# Mutations in a minibinder designed against propanediol dehydratase

A protein surface that mixes aliphatic side chains with exposed loop backbone poses a double problem: a partner must cover the nonpolar groups without stranding the polar ones. The site on Enterococcus propanediol dehydratase was such a surface, and the starting design was a helical minibinder of 71 residues. All structures and effects on binding were computed, reflecting a prediction model's assessment of the interface rather than any measurement.

Target sequence: MDKPAIIVYAEKLEEGLLNAFLYGIEEESIPYRVERKVYTDAAQTAYEAALASPLNVGIGYYQDTLCLHHKSLKRMEPYQVLAHVSIVPHVILRNFGSNAARIVKNTPLKSLELLEVNQ

Starting binder sequence: NKIIKLLEAMIELIEGESEEAYKALKELLEKLKSGEITPEEVKEALKEADKKNDPGNYYKYLIYMVDKIIN

The predicted pose of the binder on its target:
């Protein structure tokens, strides 16, 4: 049995952006493993990461989009999606990473909502 | 006002993260509320601030969102 880890498929993600959200996972004290893999889109990439994760939680990056996924969800319905990752405030990236760990811990998720006033 | 709400949300989010950005956004918010500046002038001020420094993507994201709201 592999060691417990959130799996992060981060092919071609700029290092500063990658580190910003990984810091969120680290501050929640949940182990993670980063791998250079990518599938057809961010949701699929995150889903494959969740399937590979002993903790059932995956993060996938594809073309400026991050997805947070869980093995039990429908493939096309990820937990959370962040578009425009290259310009997202780094504090929101940190919250996104924290949320991956919080799913594992079954604790309340942080808001990623700054950013859309939909009415 | 959507832009006022956007600025208020970002100010709350970055409190404790960046003193410089916090102060700059508070100033823009007050000027916008008083009518001293327009939404377009907010966007231009953010562009000028971004040219100097935006280490946490605070100004870049705001420029993007303000532009979406205006247009």
């Amino acid at each position: 049995m592999d060691k417990p880890a959130i799996i992060v498929y981060a092919e071609k993600l700029e290092e500063g952006l990658l580190n910003a959200f990984l810091y969120g996972i680290e501050e929640e004290s949940i182990p993670y493993r980063v791998e250079r893999k990518v599938y057809t889109d961010a949701a699929q990439t995150a889903y494959e990461a969740a399937l590979a994760s002993p903790l059932n939680v995956g993060i996938g990056y594809y073309q400026d989009t991050l997805c947070l996924h869980h093995k039990s969800l429908k493939r096309m319905e990820p937990y959370q999606v962040l578009a425009h990752v290259s310009i997202v405030p780094h504090v929101i990236l940190r919250n996104f990473g924290s949320n991956a760990a919080r799913i594992v811990k079954n604790t309340p998720l942080k808001s990623l909502e700054l950013l859309e006033v939909n009415q | 006002n959507k832009i006022i709400k956007l600025l208020e949300a970002m100010i709350e989010l970055i409190e404790g993260e960046s003193e410089e950005a916090y102060k700059a956004l508070k100033e823009l918010l007050e000027k916008l509320k008083s009518g001293e500046i327009t939404p377009e002038e907010v966007k231009e001020a953010l562009k000028e601030a971004d040219k100097k420094n935006d280490p946490g993507n605070y100004y870049k994201y705001l420029i993007y969102m303000v532009d979406k709201i205006i247009n």

Each mutant was made from the working design, the best so far, and compared with it. Mutations were always in the binder.

## Valine in place of Leu6 and arginine in place of Tyr61

With valine in place of Leu6 and arginine in place of Tyr61, the modelled interface deteriorated sharply, and no reliable pose emerged. Leu6 had only grazed the target's Leu114, whereas Tyr61 had rested on Ile87, Pro89 and Leu114. A charge on that nonpolar patch was a plausible cause, although the mutations were not separated.

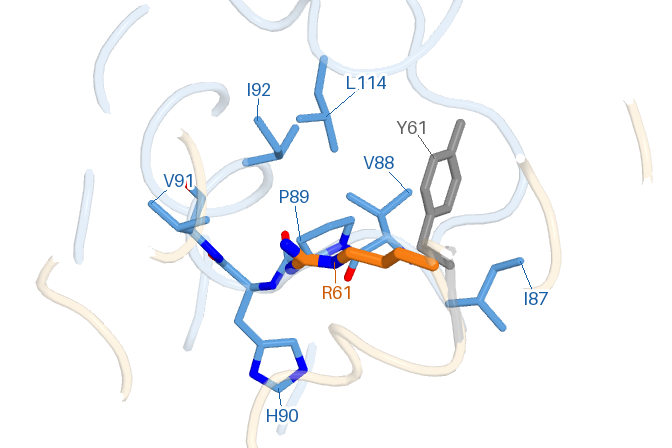
Arginine in place of Tyr61, overlaid on the earlier pose near target Ile87, Pro89 and Leu114, with the old side chain gray, the new one orange and target residues blue. Dashes in these pictures mark polar contacts in a single prediction; some don't hold up in repeat predictions, and the text doesn't count them.

## Methionine in place of Pro55

Methionine in place of Pro55 gave a poorer predicted binder that could not be placed with confidence. Pro55 had hardly reached the target's His90, so contacts explained little; its rigid ring may have shaped the binder's loop.

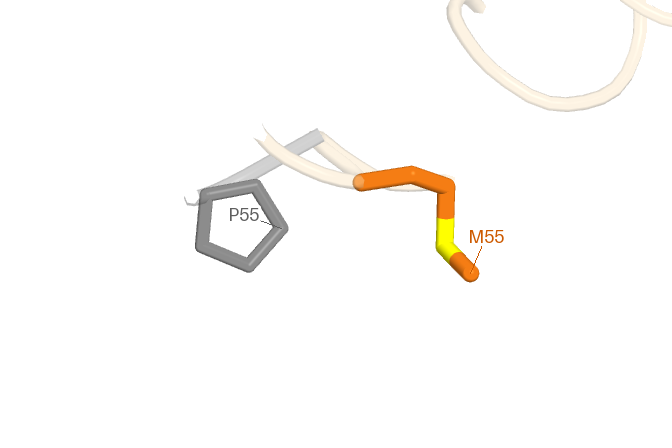
Methionine in place of Pro55, overlaid on the earlier pose, with no target residue close enough to draw.

## Arginine in place of Tyr64 and histidine in place of Lys68

The modelled interface deteriorated with arginine in place of Tyr64 and histidine in place of Lys68. Arg64 kept the tyrosine's hydrogen bond to target His84 and its packing against His84 and Ile87, while neither residue at 68 made lasting contact. The binder's Pro55 even gained a backbone hydrogen bond to target His90, so the contacts left the decline unexplained.

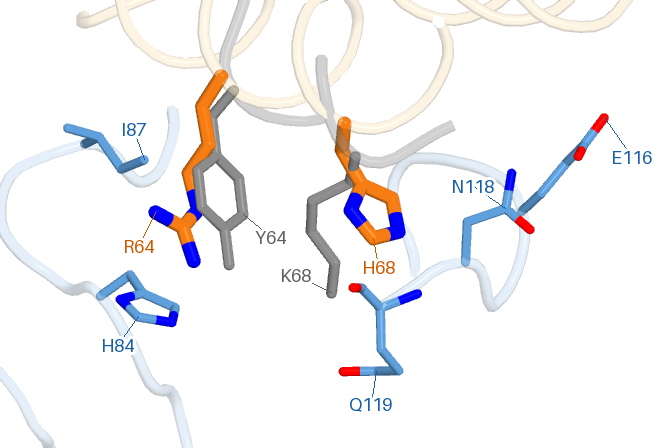
Arginine in place of Tyr64 and histidine in place of Lys68, with target His84, Ile87 and Glu116.

## Glutamate in place of Leu13 and glycine in place of Lys60

Glutamate in place of Leu13, together with glycine in place of Lys60, made a far poorer predicted binder with no dependable pose. Leu13 had covered target Val91, Ile92 and Leu114, and Lys60 had lain against Ile87. Either a carboxylate among nonpolar groups or a helix-weakening glycine could have been responsible.

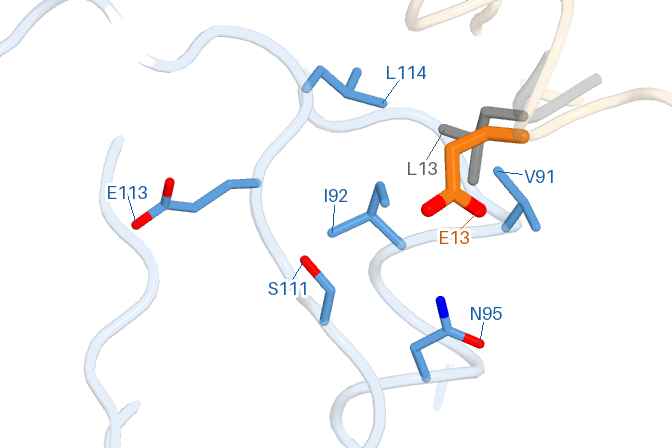
Glutamate in place of Leu13, with target Val91, Ile92 and Leu114.

## Isoleucine in place of Asn57

Isoleucine in place of Asn57 caused the modelled interface to deteriorate. Asn57 had hydrogen-bonded to the backbone of target Ser86 and Val88 and nestled against Ile87, Val88 and His90. Isoleucine, whose side chain cannot form such bonds, held no contact. The binder's Ala9 reached target Asn118, but its Glu17 lost a salt bridge to Arg94, suggesting a shifted pose.

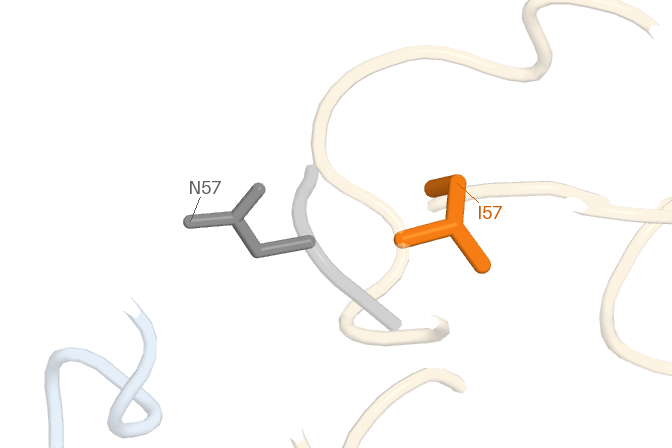
Isoleucine in place of Asn57, with the old binder overlaid on the new pose and no target residue close enough to draw.

## Histidine in place of Asn57

Histidine in place of Asn57 produced a better predicted binder and was carried forward. It preserved the hydrogen bonds to the backbone of target Ser86 and Val88 and still lay against Ile87 and His90, while the binder's Tyr61 took over the packing on Val88. The imidazole probably suited this loop by combining polar nitrogens with a flat face.

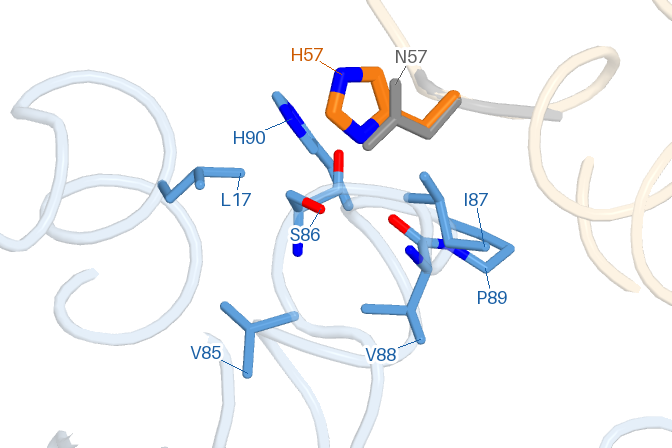
Histidine in place of Asn57, with target Ser86, Ile87, Val88 and His90.

## Glutamine in place of Met65

With glutamine in place of Met65, the mutant was a poorer predicted binder. Methionine had made no persistent contact, whereas glutamine met target Glu116 and hydrogen-bonded to the backbone of Val117. The binder's Ala9 and Tyr61 also engaged target Leu115, but its Met10 and Leu13 left Leu114. In this setting, the gains apparently did not repay the lost packing.

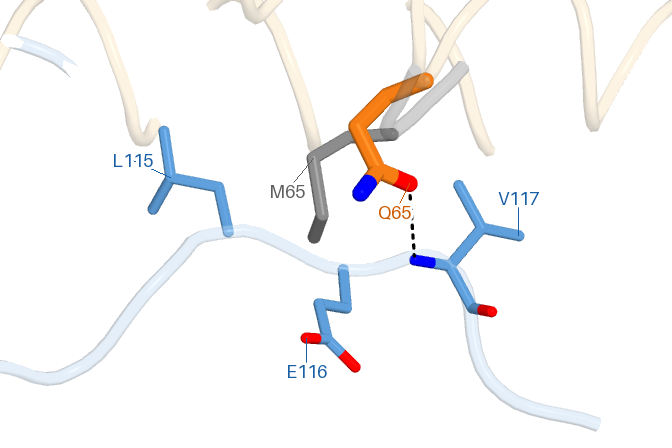
Glutamine in place of Met65, with target Leu115, Glu116 and Val117.

## Leucine in place of Tyr61

The modelled interface deteriorated severely with leucine in place of Tyr61, leaving the pose uncertain. Tyrosine had spanned target Ile87, Val88, Pro89 and Leu114. Nonpolar character alone seemed insufficient; the broad ring or its hydroxyl may have mattered.

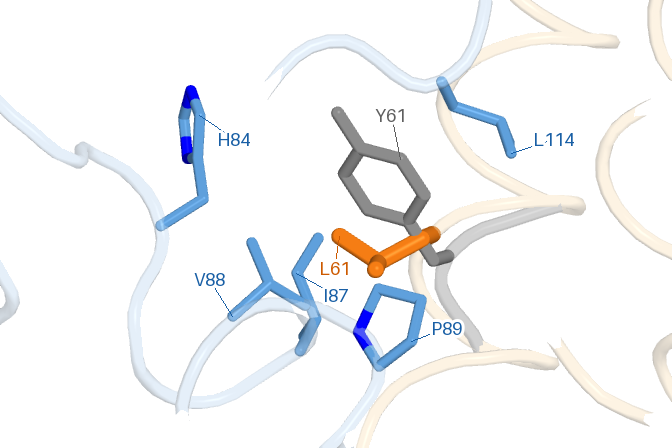
Leucine in place of Tyr61, overlaid on the earlier pose near target Ile87, Val88, Pro89 and Leu114.

## Aspartate in place of Ala9 and asparagine in place of Glu17

Aspartate in place of Ala9 and asparagine in place of Glu17 yielded a poorer predicted binder. Alanine's contact with target Leu114 disappeared, and Asn17 merely brushed Val91 where glutamate had paired with Arg94. Either loss could have contributed.

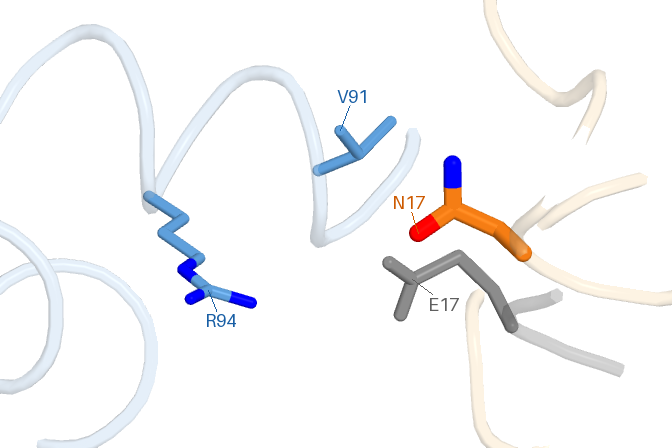
Asparagine in place of Glu17, with target Val91 and Arg94.

## Tyrosine in place of Leu6

Tyrosine in place of Leu6 left the modelled interface essentially unchanged and was not retained. The ring leaned on target Leu115 instead of Leu114, while the binder's Tyr61 lost touch with Pro89. One bulky side chain apparently served about as well as another.

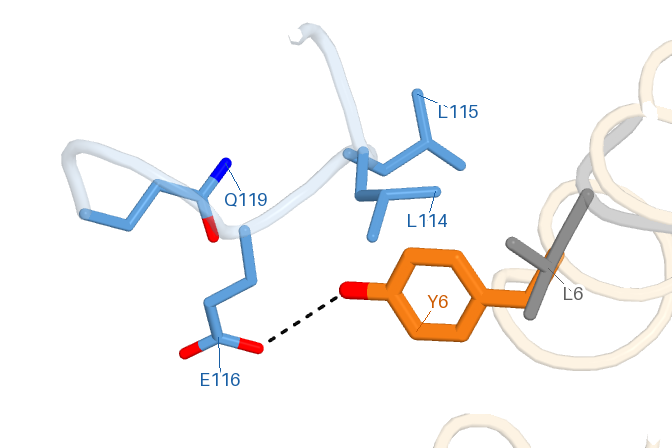
Tyrosine in place of Leu6, with target Leu114 and Leu115.

## Serine in place of Leu6

A poorer predicted binder resulted from serine in place of Leu6. Serine gave up the packing on target Leu114 and scarcely reached Leu115, although the binder's Met65 now met that residue. Position 6 therefore seemed to need nonpolar bulk.

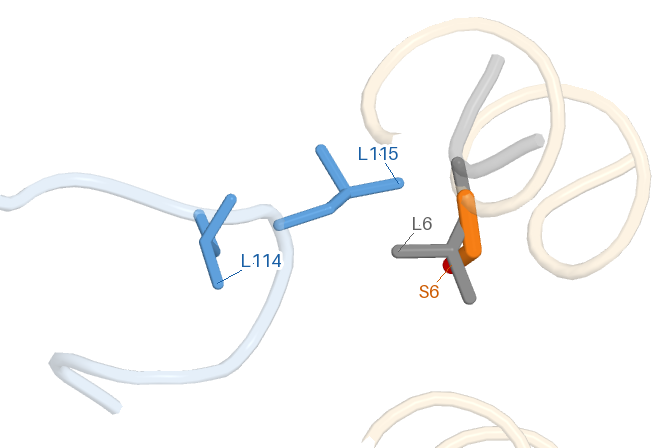
Serine in place of Leu6, with target Leu114 and Leu115.

## Phenylalanine in place of Leu13

With phenylalanine in place of Leu13, the modelled interface deteriorated. The ring added target Pro89 and Leu115 to the existing Val91, Ile92 and Leu114 contacts. However, the binder's Met10 lost Pro89 and Leu114, and its Tyr61 lost Val88, suggesting that the larger side chain displaced its neighbours.

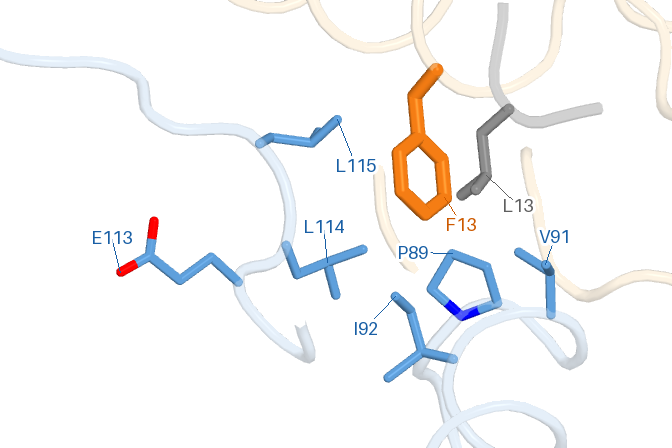
Phenylalanine in place of Leu13, with target Pro89, Val91, Ile92, Leu114 and Leu115.

## Glycine in place of His57

Glycine in place of His57 gave a much poorer predicted binder without a credible pose. It removed the side chain that had bonded to the backbone of target Ser86 and Val88. Like the isoleucine result, this pointed to a need for polar anchoring.

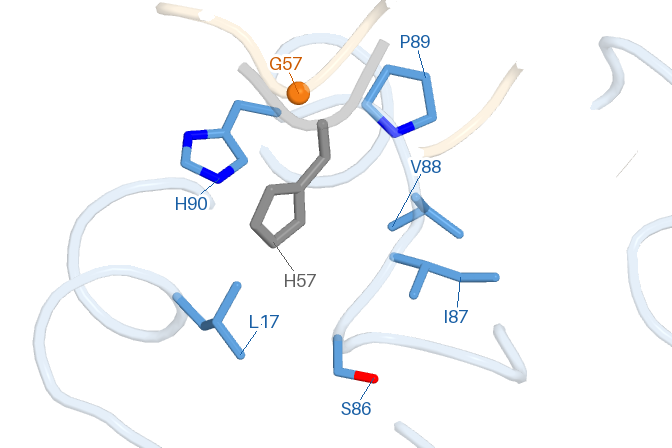
Glycine in place of His57, with target Ser86, Ile87, Val88 and His90.

## Asparagine in place of Gly56 and glutamine in place of Met65

The modelled interface improved with asparagine in place of Gly56 and glutamine in place of Met65, and both entered the working design. Asn56 kept glycine's main-chain hydrogen bond to target His90, and Gln65 only skimmed Leu115. The binder's Leu13 and Tyr61 lost target Leu114 and Pro89, respectively, so contacts did not explain the gain. Because Gln65 alone had been unfavourable, Asn56 appeared to make the difference, perhaps by steadying the loop, although it was never tried by itself.

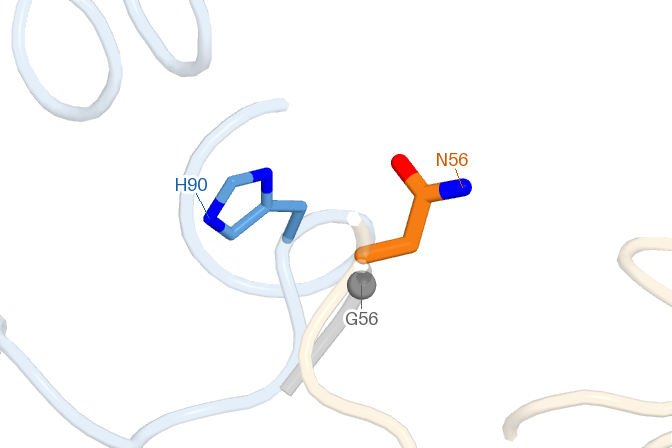
Asparagine in place of Gly56, with target His90.

## Glutamate in place of Tyr61

Glutamate in place of Tyr61 made a poorer predicted binder. The main-chain hydrogen bond to target Ile87, present by this stage, survived, but packing on Ile87, Val88 and Leu114 gave way to contact with Pro89. A short, charged side chain was probably inadequate cover for this patch.

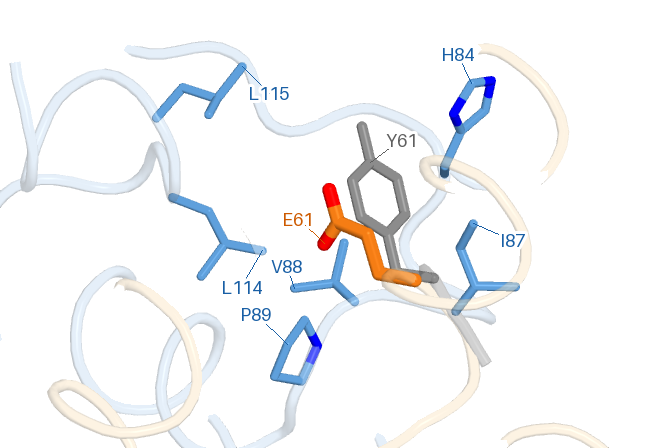
Glutamate in place of Tyr61, with target Ile87, Val88, Pro89 and Leu114.

## Glutamate in place of Lys47 and phenylalanine in place of Tyr58

Glutamate in place of Lys47 and phenylalanine in place of Tyr58 improved the modelled interface, and both were kept. Neither position consistently touched the target before or afterwards. An effect on the binder's own fold or charge was possible, but neither mutation could be credited individually.

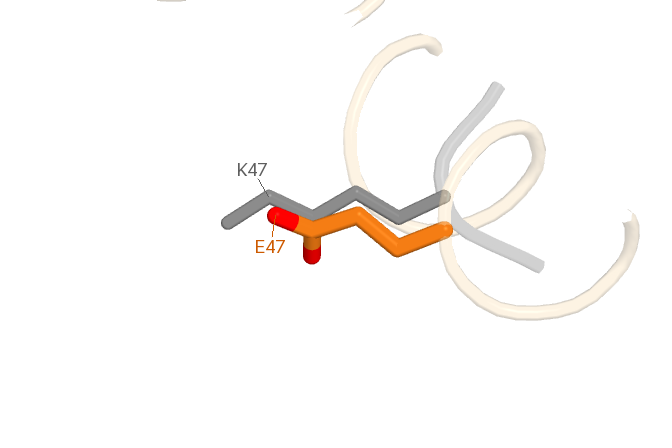
Glutamate in place of Lys47, with no target residue close enough to draw.

## Arginine in place of Lys2 and of Glu17

Arginine in place of both Lys2 and Glu17 gave a markedly poorer predicted binder. The respective contacts with target Val117 and Val91 persisted, but the salt bridge from position 17 to Arg94 vanished. Repulsion between Arg17 and the target's arginine was a likely cause, though a contribution from Arg2 was not excluded.

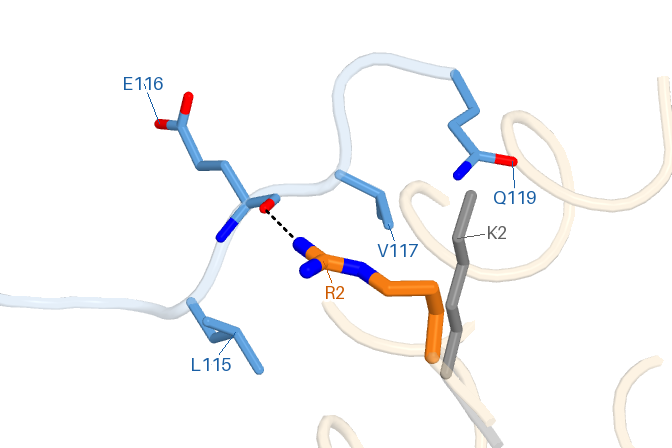
Arginine in place of Lys2, with target Leu115, Glu116 and Val117.

## Serine in place of Met10 and leucine in place of Tyr61

Combining serine in place of Met10 with leucine in place of Tyr61 made the modelled interface deteriorate. Ser10 lost methionine's contact with target Pro89. Leu61 this time covered Ile87, Val88, Pro89 and Leu114, but lacked tyrosine's hydrogen bond to the Leu115 backbone. Bonds from the binder's Pro55 to target His90 and from its Gln65 to Val117 also disappeared. Neither mutation could be blamed alone.

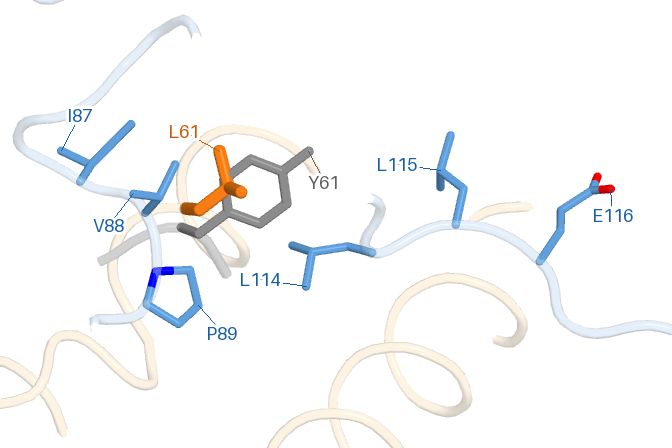
Leucine in place of Tyr61, with target Ile87, Val88, Pro89, Leu114 and Leu115.

## Isoleucine in place of Leu13

Isoleucine in place of Leu13 gave a better predicted binder and was adopted. Leucine had touched target Pro89, Val91 and Ile92; isoleucine touched only Ile92, while the binder's Tyr61 gained packing on Leu115. Read alongside the phenylalanine mutant, this suggested that fit mattered more than reach.

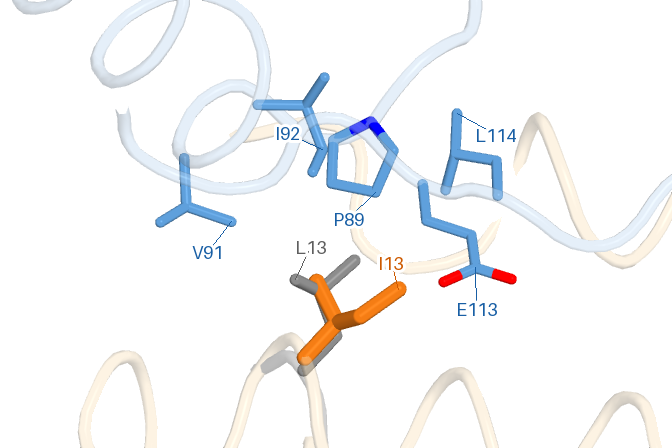
Isoleucine in place of Leu13, with target Pro89, Val91 and Ile92.

## The final design

The best design carried Ile13, Glu47, Asn56, His57, Phe58 and Gln65. It was a far better predicted binder than the starting design, with a confidently modelled interface.

Final binder sequence: NKIIKLLEAMIEIIEGESEEAYKALKELLEKLKSGEITPEEVKEALEEADKKNDPNHFYKYLIYQVDKIIN

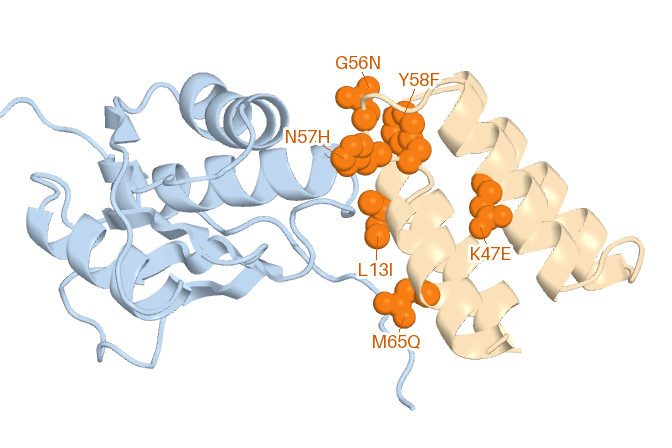
The final complex, with the target pale blue, the binder pale orange and side chains that differ from the start as orange spheres.

## What the predictions favoured at this site

The predictions favoured a hydrogen-bonding side chain at binder position 57, histidine above asparagine, facing the target backbone around Ser86. Beside it, Pro55 and Asn56 bonded to target His90 through their main chains. Tyrosine was preferred at 61, where it covered target Ile87, Val88, Leu114 and Leu115 and hydrogen-bonded to the Leu115 backbone.

Along the binder's first helix, the predictions favoured nonpolar bulk at 6 and a compact aliphatic residue at 13, against target Ile92. Results from paired mutations were also consistent with keeping Ala9, Met10, Lys60 and Tyr64, as well as an acid at 17 opposite target Arg94. Gln65 was favourable only in company with Asn56.

The choices to avoid, on these predictions, were charged residues or leucine at 61, isoleucine or glycine at 57, methionine at 55, serine at 6, phenylalanine at 13 and probably a positive charge at 17. Extra contacts were not sufficient in themselves, particularly when they came at the expense of neighbouring packing.